Substitutions in a nanobody designed against a SnoaL-like domain-containing protein

The target, a SnoaL-like domain-containing protein: MVDREKAQTPEDLTRLFVERSNAGDARGVAELYEPDAVMAYPPGEVTVGRAAIEALWASVLAHRPRFTPEPPLPTLLSGDLALTSTPPSDGAGARAQVARRQPDGTWLRVLDQPEFRRP

The starting nanobody, numbered sequentially along its chain: QVQLQESGGGLVQAGGSLRLSCTTSGFTSSTLFMSWFRQAPGEEREFVGAIMSFGRSRDYADSVKGRFTISRDNAKNTFYLQMNSLKTEDTAVYYCARVELRSDGKTYDVWGQGTQVTVSS

Computed backbone of the complex, before any changes:
């Protein structure tokens, strides 16, 4: 049984996403999302739910990508919601995620836009 | 049908630079990875480098690190290989490839036709 670190801050979610993706741990990546979270990926589509996000990310990680930390914009926090984001860079659009504080004080992603693209 | 077209190859002196482009036609943006490979005469195809379509991470073969840079322009469905400090050993046919994601979660590869790079001493 794997006992994984939980995100204590909204920013921990981004760090753990990078670490677990680089480790090839699609289950661990999916555990950063609420059971019903929505990811706007592949482009033009949505992937709904932790199980679907795990399957999608397993496909991505099978290609052994190397993620690097990206300089974030300041986190916006209101109550139990946080917006984390990354500016456009390197020919790719901006990123944004909405996270929600859980009853135990840890954070999970609810909405994830990995890249804004013009329609 | 998705097609890739390389351009920018040619003859260059050692120490010089070239920029290769890989343009995609007939395509909606579902790409996970964009990559470059090369093949010299009598040798197997060799990985040069890759970039994720939505991530900013890059991976390069040791033989080209510090000299080659991959970049992309997702709005133009194009990615690039900037080759600097070229050596005669870099002489090869360069191929671009994309790993495409279908709506059912499965992937498939698309390859270009190749562009010749010749580095003379």
């Amino acid at each position: 049984m794997v006992d994984r670190e939980k995100a204590q801050t909204p920013e921990d979610l981004t760090r753990l996403f990078v670490e677990r993706s680089n480790a090839g741990d699609a289950r661990g990546v999916a555990e950063l999302y609420e059971p019903d979270a929505v990811m706007a990926y592949p482009p033009g589509e949505v992937t709904v739910g932790r199980a679907a996000i795990e399957a999608l990310w397993a496909s991505v990680l099978a290609h052994r990508p190397r993620f690097t930390p990206e300089p974030p914009l300041p986190t916006l926090l209101s109550g139990d919601l946080a917006l984390t984001s990354t500016p456009p860079s390197d020919g790719a659009g901006a990123r944004a995620q909405v996270a929600r504080r859980q009853p135990d004080g840890t954070w999970l992603r609810v909405l994830d836009q990995p890249e804004f693209r013009r329609p | 049908q998705v097609q890739l077209q390389e351009s920018g190859g040619g003859l260059v002196q050692a120490g010089g630079s070239l920029r290769l482009s890989c343009t995609t036609s007939g395509f909606t943006s579902s790409t996970l990875f964009m990559s470059w490979f090369r093949q010299a005469p009598g040798e197997e195809r060799e990985f040069v480098g890759a970039i994720m379509s939505f991530g900013r991470s890059r991976d390069y073969a040791d033989s080209v690190k510090g000299r080659f840079t991959i970049s992309r322009d997702n709005a133009k469905n194009t990615f690039y290989l900037q080759m600097n400090s070229l050596k005669t050993e870099d002489t090869a046919v360069y191929y671009c490839a994309r790993v495409e994601l279908r709506s059912d979660g499965k992937t498939y590869d698309v390859w270009g036709q190749g562009t010749q790079v010749t580095v003379s001493s």

All structures and outcomes here came from computational prediction, and real binding may differ.

1. The first candidate carried the binder substitutions R56N in CDR2 and G105Y in CDR3, and was predicted to improve binding. R56 had formed a salt bridge with target E70 but lay near the like charge of target R95. The neutral asparagine stayed against target E70 and hydrogen-bonded to target T68. Y105 kept the glycine's backbone hydrogen bond to target S59 and laid its ring against target T47, A52, A55 and L56. Neither substitution could be credited separately, and both entered the incumbent, the best design so far.

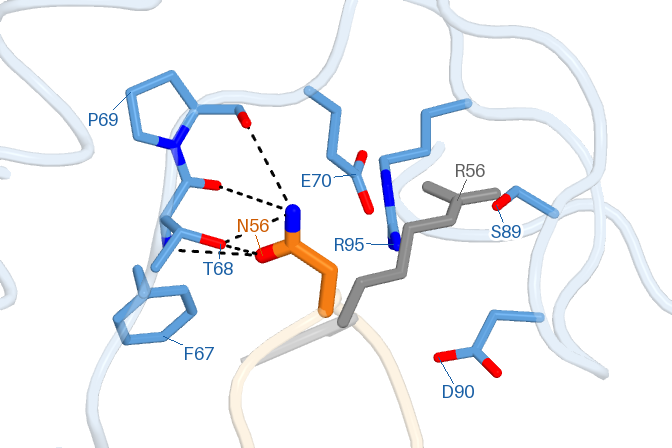
R56N near target T68, E70 and R95, with the old side chain gray, the new one orange and target residues blue. Dashes in these pictures mark polar contacts in a single prediction; only those that persist from model to model count as bonds in the text.

2. Combining S30G in CDR1 with M52L in CDR2 was predicted to be very harmful. In the incumbent, S30 had no persistent partner, while M52 rested against target P65 and F67. A branched leucine may have fitted there less easily than the flexible methionine, but the candidate could not be placed reliably on the target, so the cause remained uncertain. The incumbent was retained.

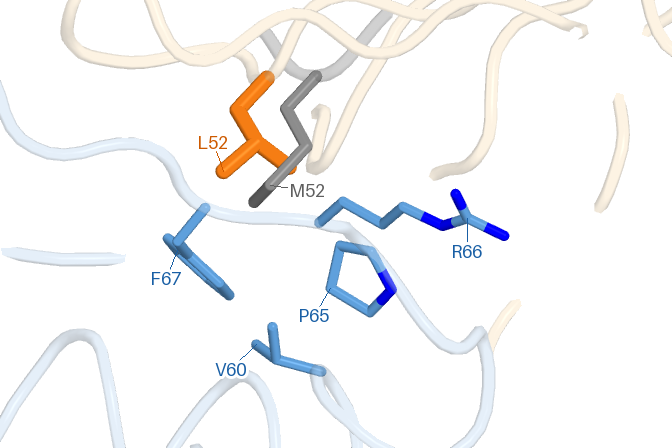
M52L beside target V60, P65 and F67.

3. M52K, together with S103K and Y105F in CDR3, was predicted to impair binding severely, and no dependable complex emerged. M52K put a charge where the binder had met the nonpolar target residues P65 and F67, a plausible cost. However, S103K also lengthened a residue that had only grazed target E45, and Y105F removed the hydroxyl from the ring lying along the target helix. The loss could not be assigned to any one substitution, and all were dropped.

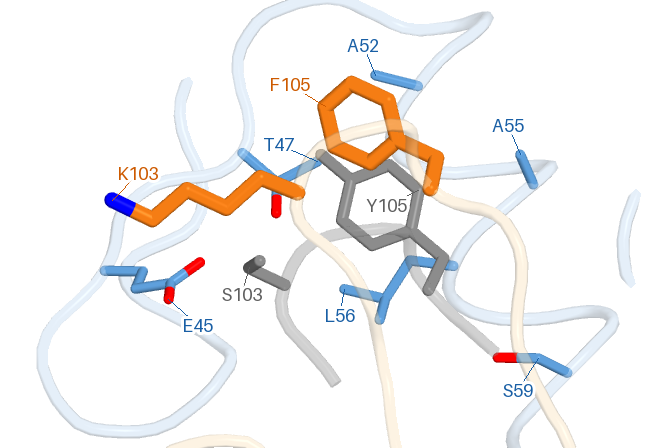
Y105F and S103K with target E45, A55, L56 and S59.

4. The next candidate joined S30G and M52L to F54V in CDR2, a combination predicted to be helpful. F54 had sat among target Y41, W57 and F67. With the smaller valine the binder shifted, and V54 met target Y41, P43, P114 and E115. G30 now made a main-chain hydrogen bond with target P43, and L52 kept contact with target F67. Binder L32 and S53 gained hydrogen bonds to target Y41, although binder N56 lost one to target T68 and framework R72 left target D90 and G91. Only F54V distinguished this candidate from candidate 2, so it rescued the other substitutions, perhaps by permitting the shift. All three were carried forward.

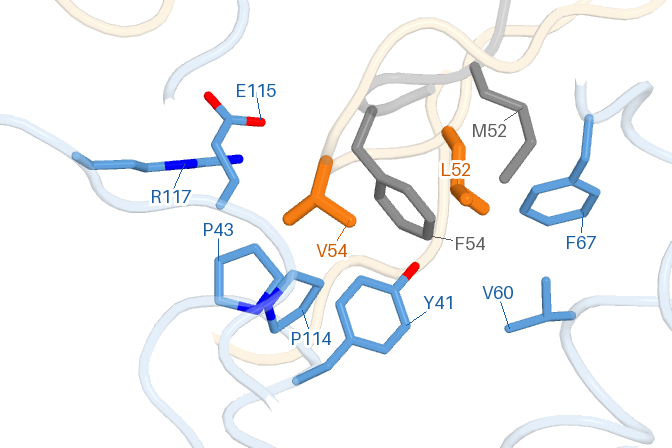
F54V and M52L among target Y41, P43, F67, P114 and E115.

5. G30Y and T31W in CDR1, with G55A in CDR2, were predicted to be strongly harmful. The incumbent's G30 and G55 had used their backbones to hydrogen-bond to target P43 and E115, respectively, and its T31 had brushed the target loop from Y41 to P43. Large rings may have crowded that loop, or replacing the glycines may have restricted the backbone. Without a credible model of the complex, these explanations could not be separated. The candidate was discarded.

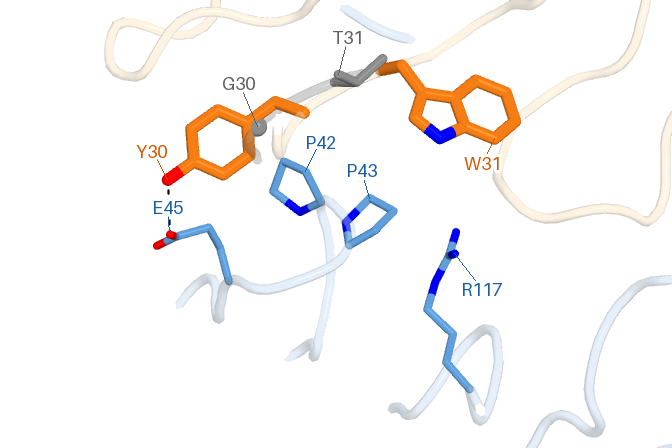
G30Y and T31W near target P42, P43 and E45.

6. The CDR1 substitution L32I was predicted to be harmless, though it brought no advantage. Isoleucine preserved the backbone hydrogen bond to target Y41 and the packing against target Y41, P42 and V60, while losing touch with target S59. Elsewhere, binder L101 reached target L56 and binder V99 left target H63. The site appeared to accept either aliphatic shape, and the incumbent kept its leucine.

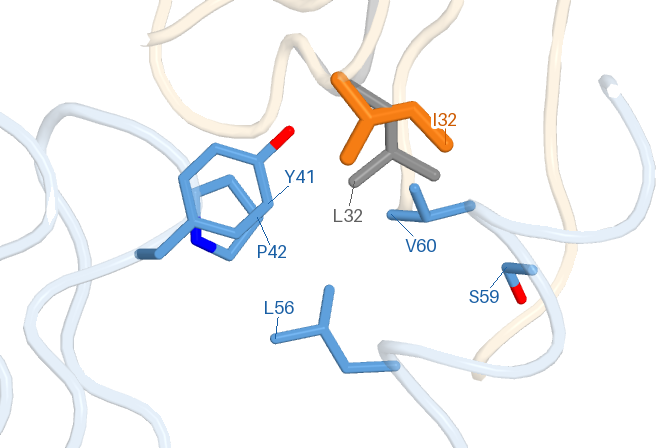
L32I beside target Y41, P42 and V60.

7. When L32I was combined with G55F and N56D in CDR2, predicted binding was essentially unchanged. F55 entered a largely aromatic pocket formed by target F17, Y41, W57, F67 and P114. Meanwhile, D56 brought a negative charge close to target E70 and D90, and I32 lacked the backbone hydrogen bond to target Y41. Favorable burial of the ring may have been offset by these costs. None of the substitutions was adopted from this candidate.

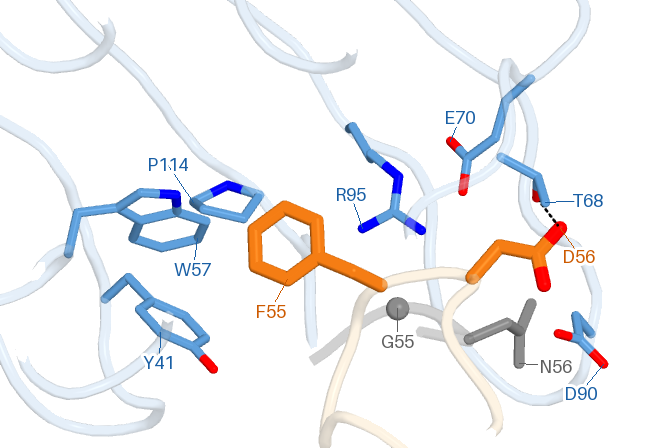
G55F and N56D with target Y41, W57, E70 and D90.

8. Y105L was predicted to impair binding. The tyrosine had lain against target A52, A55 and L56, with a backbone hydrogen bond to target S59, whereas leucine found no lasting contact. Binder L101 also lost its contact with target P42. Hydrophobic character alone seemed insufficient to hold this part of CDR3 against the helix, and the incumbent stood.

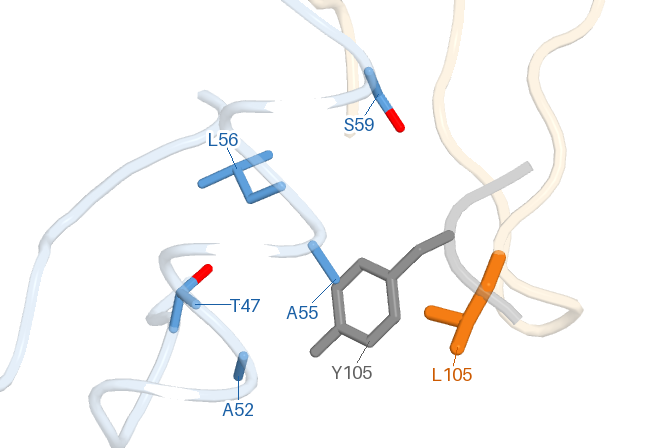
Y105L near target A52, A55, L56 and S59.

9. In CDR2, S53W was predicted to be harmful. Serine had hydrogen-bonded to target Y41 and, through its backbone, to target R117. Tryptophan retained only the contact with target P43. Binder G55 and R72 also lost their polar interactions with target E115, and new hydrogen bonds from binder N56 to target T68 and E70 apparently did not compensate. The position seemed better suited to a small polar residue, so serine remained.

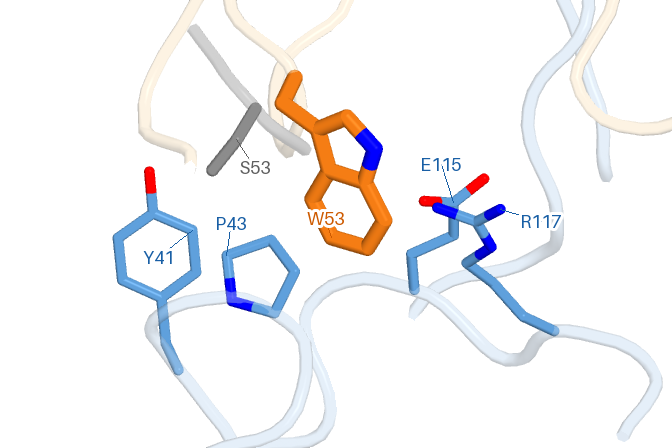
S53W among target Y41, P43, E115 and R117.

10. The CDR2 substitution R58S was predicted to impair binding and was not kept. Both residues made the same main-chain hydrogen bond with target R66, so the local contacts did not explain the result. The effect may have been indirect: binder V54, V99 and Y105 lost contact with target P114, H63 and L56, respectively, although binder L52 and L101 gained packing.

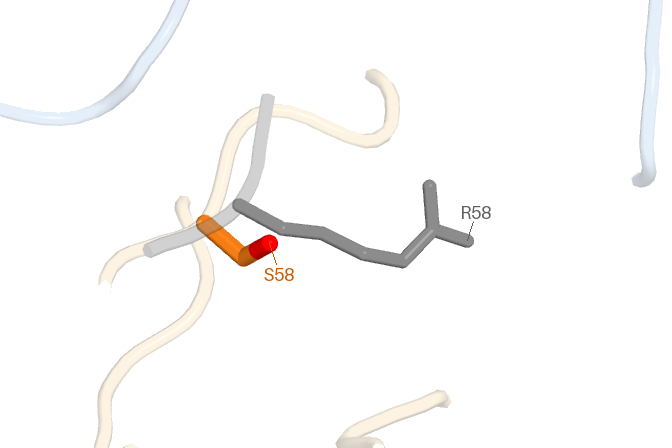
R58S, with no target residue near enough to be drawn.

11. G55F on its own was predicted to be helpful. The glycine's backbone hydrogen bond to target E115 gave way to a ring seated among target F17, Y41, W57, F67 and P114. Binder L52 added contacts with target V60 and P65, and the backbone of binder V54 hydrogen-bonded to target R95. Filling the nonpolar pocket probably outweighed the polar losses, which included a salt bridge between binder R72 and target E115. Since L32I alone had been harmless, this result pointed to N56D as the likelier liability in candidate 7. The F55 candidate became the incumbent.

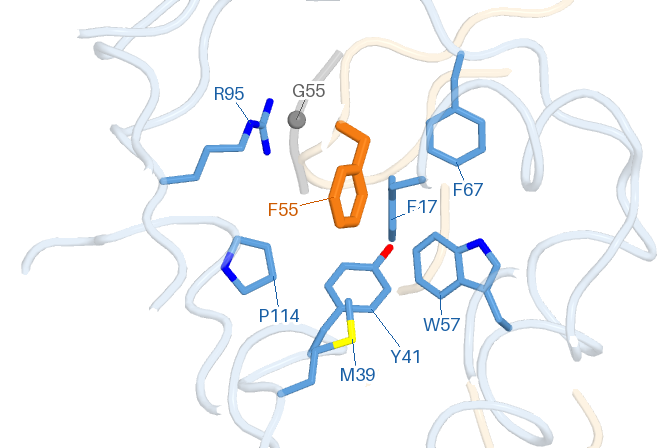
G55F with target F17, Y41, W57, F67 and P114.

12. R102K and Y105G, both in CDR3, were together predicted to improve binding. Neither arginine nor lysine at binder position 102 engaged the target consistently. The return to glycine at 105 gave up packing against target A55 and L56 and reduced the hydrogen bond with target S59 to a glancing contact. These changes offered no evident reason for the gain. Both substitutions passed into the incumbent.

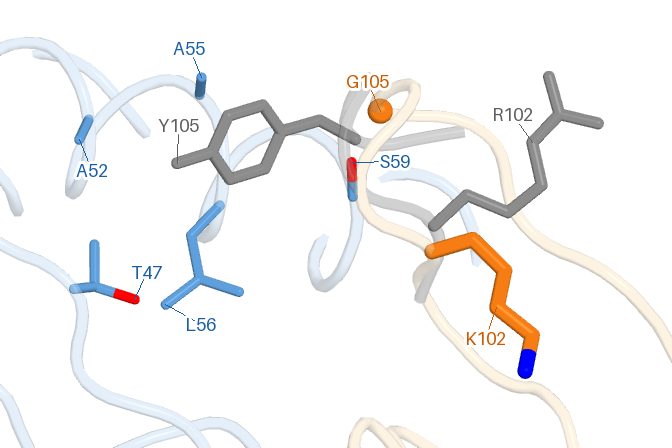
Y105G and R102K, shown with target A55, L56 and S59.

13. G105Y, made alone, was predicted to be harmful. Tyrosine regained its contacts with target A55, L56 and S59, but the main-chain hydrogen bond between binder R58 and target R66 disappeared. Engaging the helix may have drawn CDR2 away from its preferred position. Glycine was retained, and the result suggested that candidate 1 had either owed its gain to R56N or benefited from tyrosine only in that earlier setting.

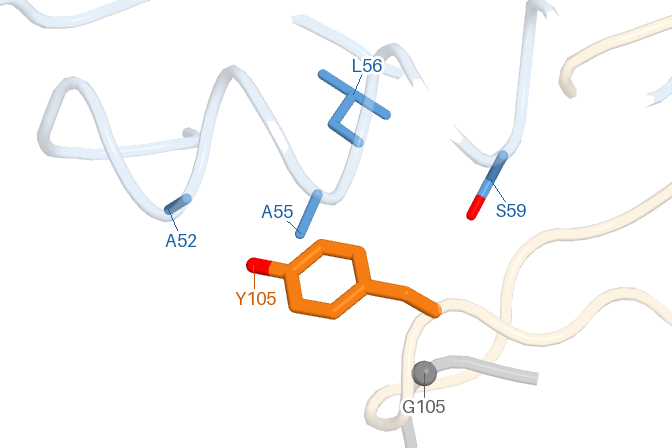
G105Y beside target A52, A55, L56 and S59.

14. S29T and M34N in CDR1, accompanied by G105Y, were predicted to be neutral overall. At binder position 29, a hydrogen bond to target E45 was exchanged for packing against target G44. Position 34 had no stable target contact before or after, and Y105 again met target A55, L56 and S59. Because G105Y alone had been unfavorable, the CDR1 pair appeared to offset its cost. The incumbent was unchanged.

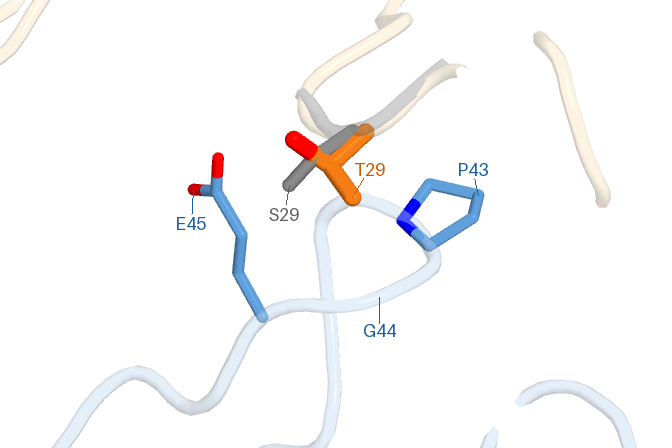
S29T near target P43, G44 and E45.

15. A candidate with just S29T and G105Y was predicted to impair binding and was set aside. T29 touched target G44 while keeping the hydrogen bond to target E45, and Y105 lay along the target helix, but binder R58 again lost its backbone bond to target R66. Candidate 14 had differed only by M34N and had not lost that bond. Asparagine at 34 therefore seemed useful in this background, perhaps through an effect on the binder's own loops.

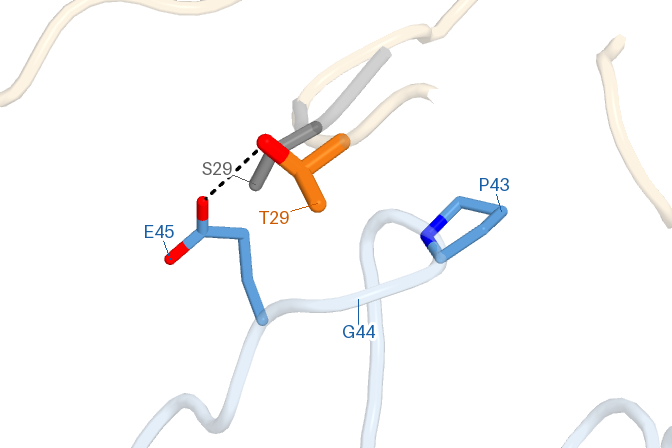
S29T alongside target P43, G44 and E45.

16. S29T and M34N, this time with V99T in CDR3, were predicted to be helpful. T29 rested against target G44 without the hydrogen bond to target E45. N34 and T99 made no regular contact, whereas V99 had skimmed target H63. Farther away, binder N56 and R72 gained packing against target D90, and framework N77 hydrogen-bonded to target R117. Binder K65 also no longer lay near the like charge of target R66. The benefit may have come from a small resettling of the interface, and all three substitutions were accepted without their shares being resolved.

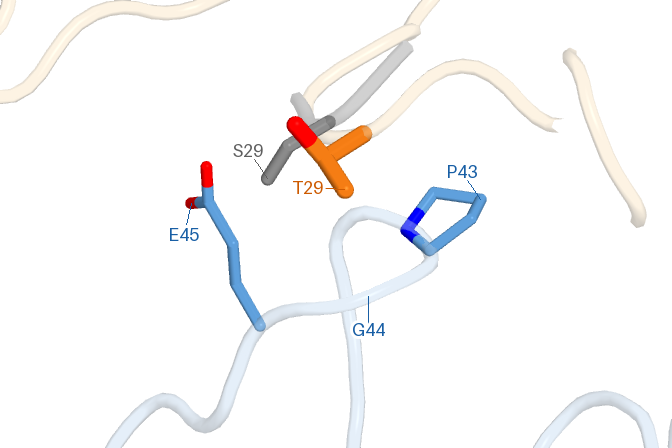
S29T and the target loop residues P43, G44 and E45.

17. T28D in CDR1, with S57K and R58W in CDR2, was predicted to impair binding greatly. T28 had made only a marginal contact with target P43. By contrast, S57 and R58 had both hydrogen-bonded to the backbone of target R66, with S57 also touching target F67 and R58 forming a salt bridge with target D90. Added bulk and the loss of that charge pair may have disrupted this stretch, but no trustworthy bound arrangement was available to confirm it. The incumbent stayed.

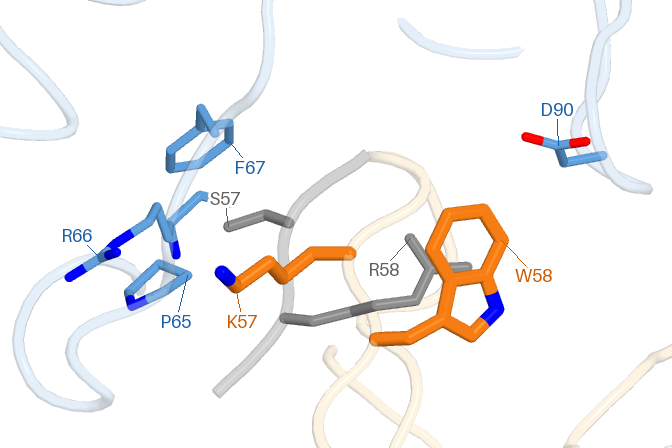
S57K and R58W near target R66, F67 and D90.

The best design overall was candidate 16, whose predicted binding was far better than that of the starting nanobody and whose interface was modelled with confidence. It carried S29T, S30G, M34N, M52L, F54V, G55F, R56N, V99T and R102K, with position 105 restored to glycine.

Its sequence: QVQLQESGGGLVQAGGSLRLSCTTSGFTTGTLFNSWFRQAPGEEREFVGAILSVFNSRDYADSVKGRFTISRDNAKNTFYLQMNSLKTEDTAVYYCARTELKSDGKTYDVWGQGTQVTVSS

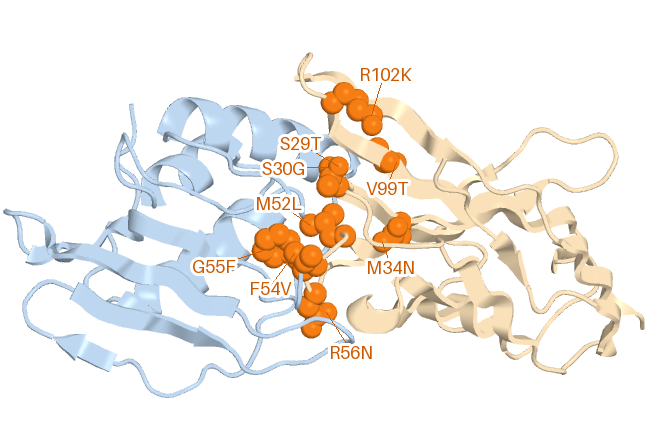
The final complex, with the target pale blue, the binder pale orange and side chains that differ from the start as orange spheres.

Against this target, the predictions favored an interface centered on CDR2. Binder F55 supplied an aromatic ring for the pocket of target F17, Y41, W57, F67 and P114, supported by aliphatic side chains at binder positions 52 and 54. Leucine at 52 and glycine at 30 were favorable only when valine at 54 accompanied them. Around this core, the preferred binder residues were a small hydrogen-bonding S53 for target Y41, a neutral N56 beside target E70 and D90, and S57 and R58 along the backbone of target R66, with the arginine also pairing with target D90.

In CDR1, the predictions favored compact T29 and G30 against target G44 and P43, with leucine or isoleucine at 32 against target Y41 and P42. Binder F33 covered target V60, H63 and P65, and framework R72, N74 and N77 added polar contacts around target D90, G91, E115 and R117, although these binder positions were never varied. The substitutions to avoid on their own were S53W, R58S, Y105L and, once the pocket was filled, G105Y, despite the contacts it added. Large rings at binder positions 30 and 31, lysine at 52, aspartate at 56 and bulkier residues at 57 and 58 also looked unfavorable, but were tested only in combination.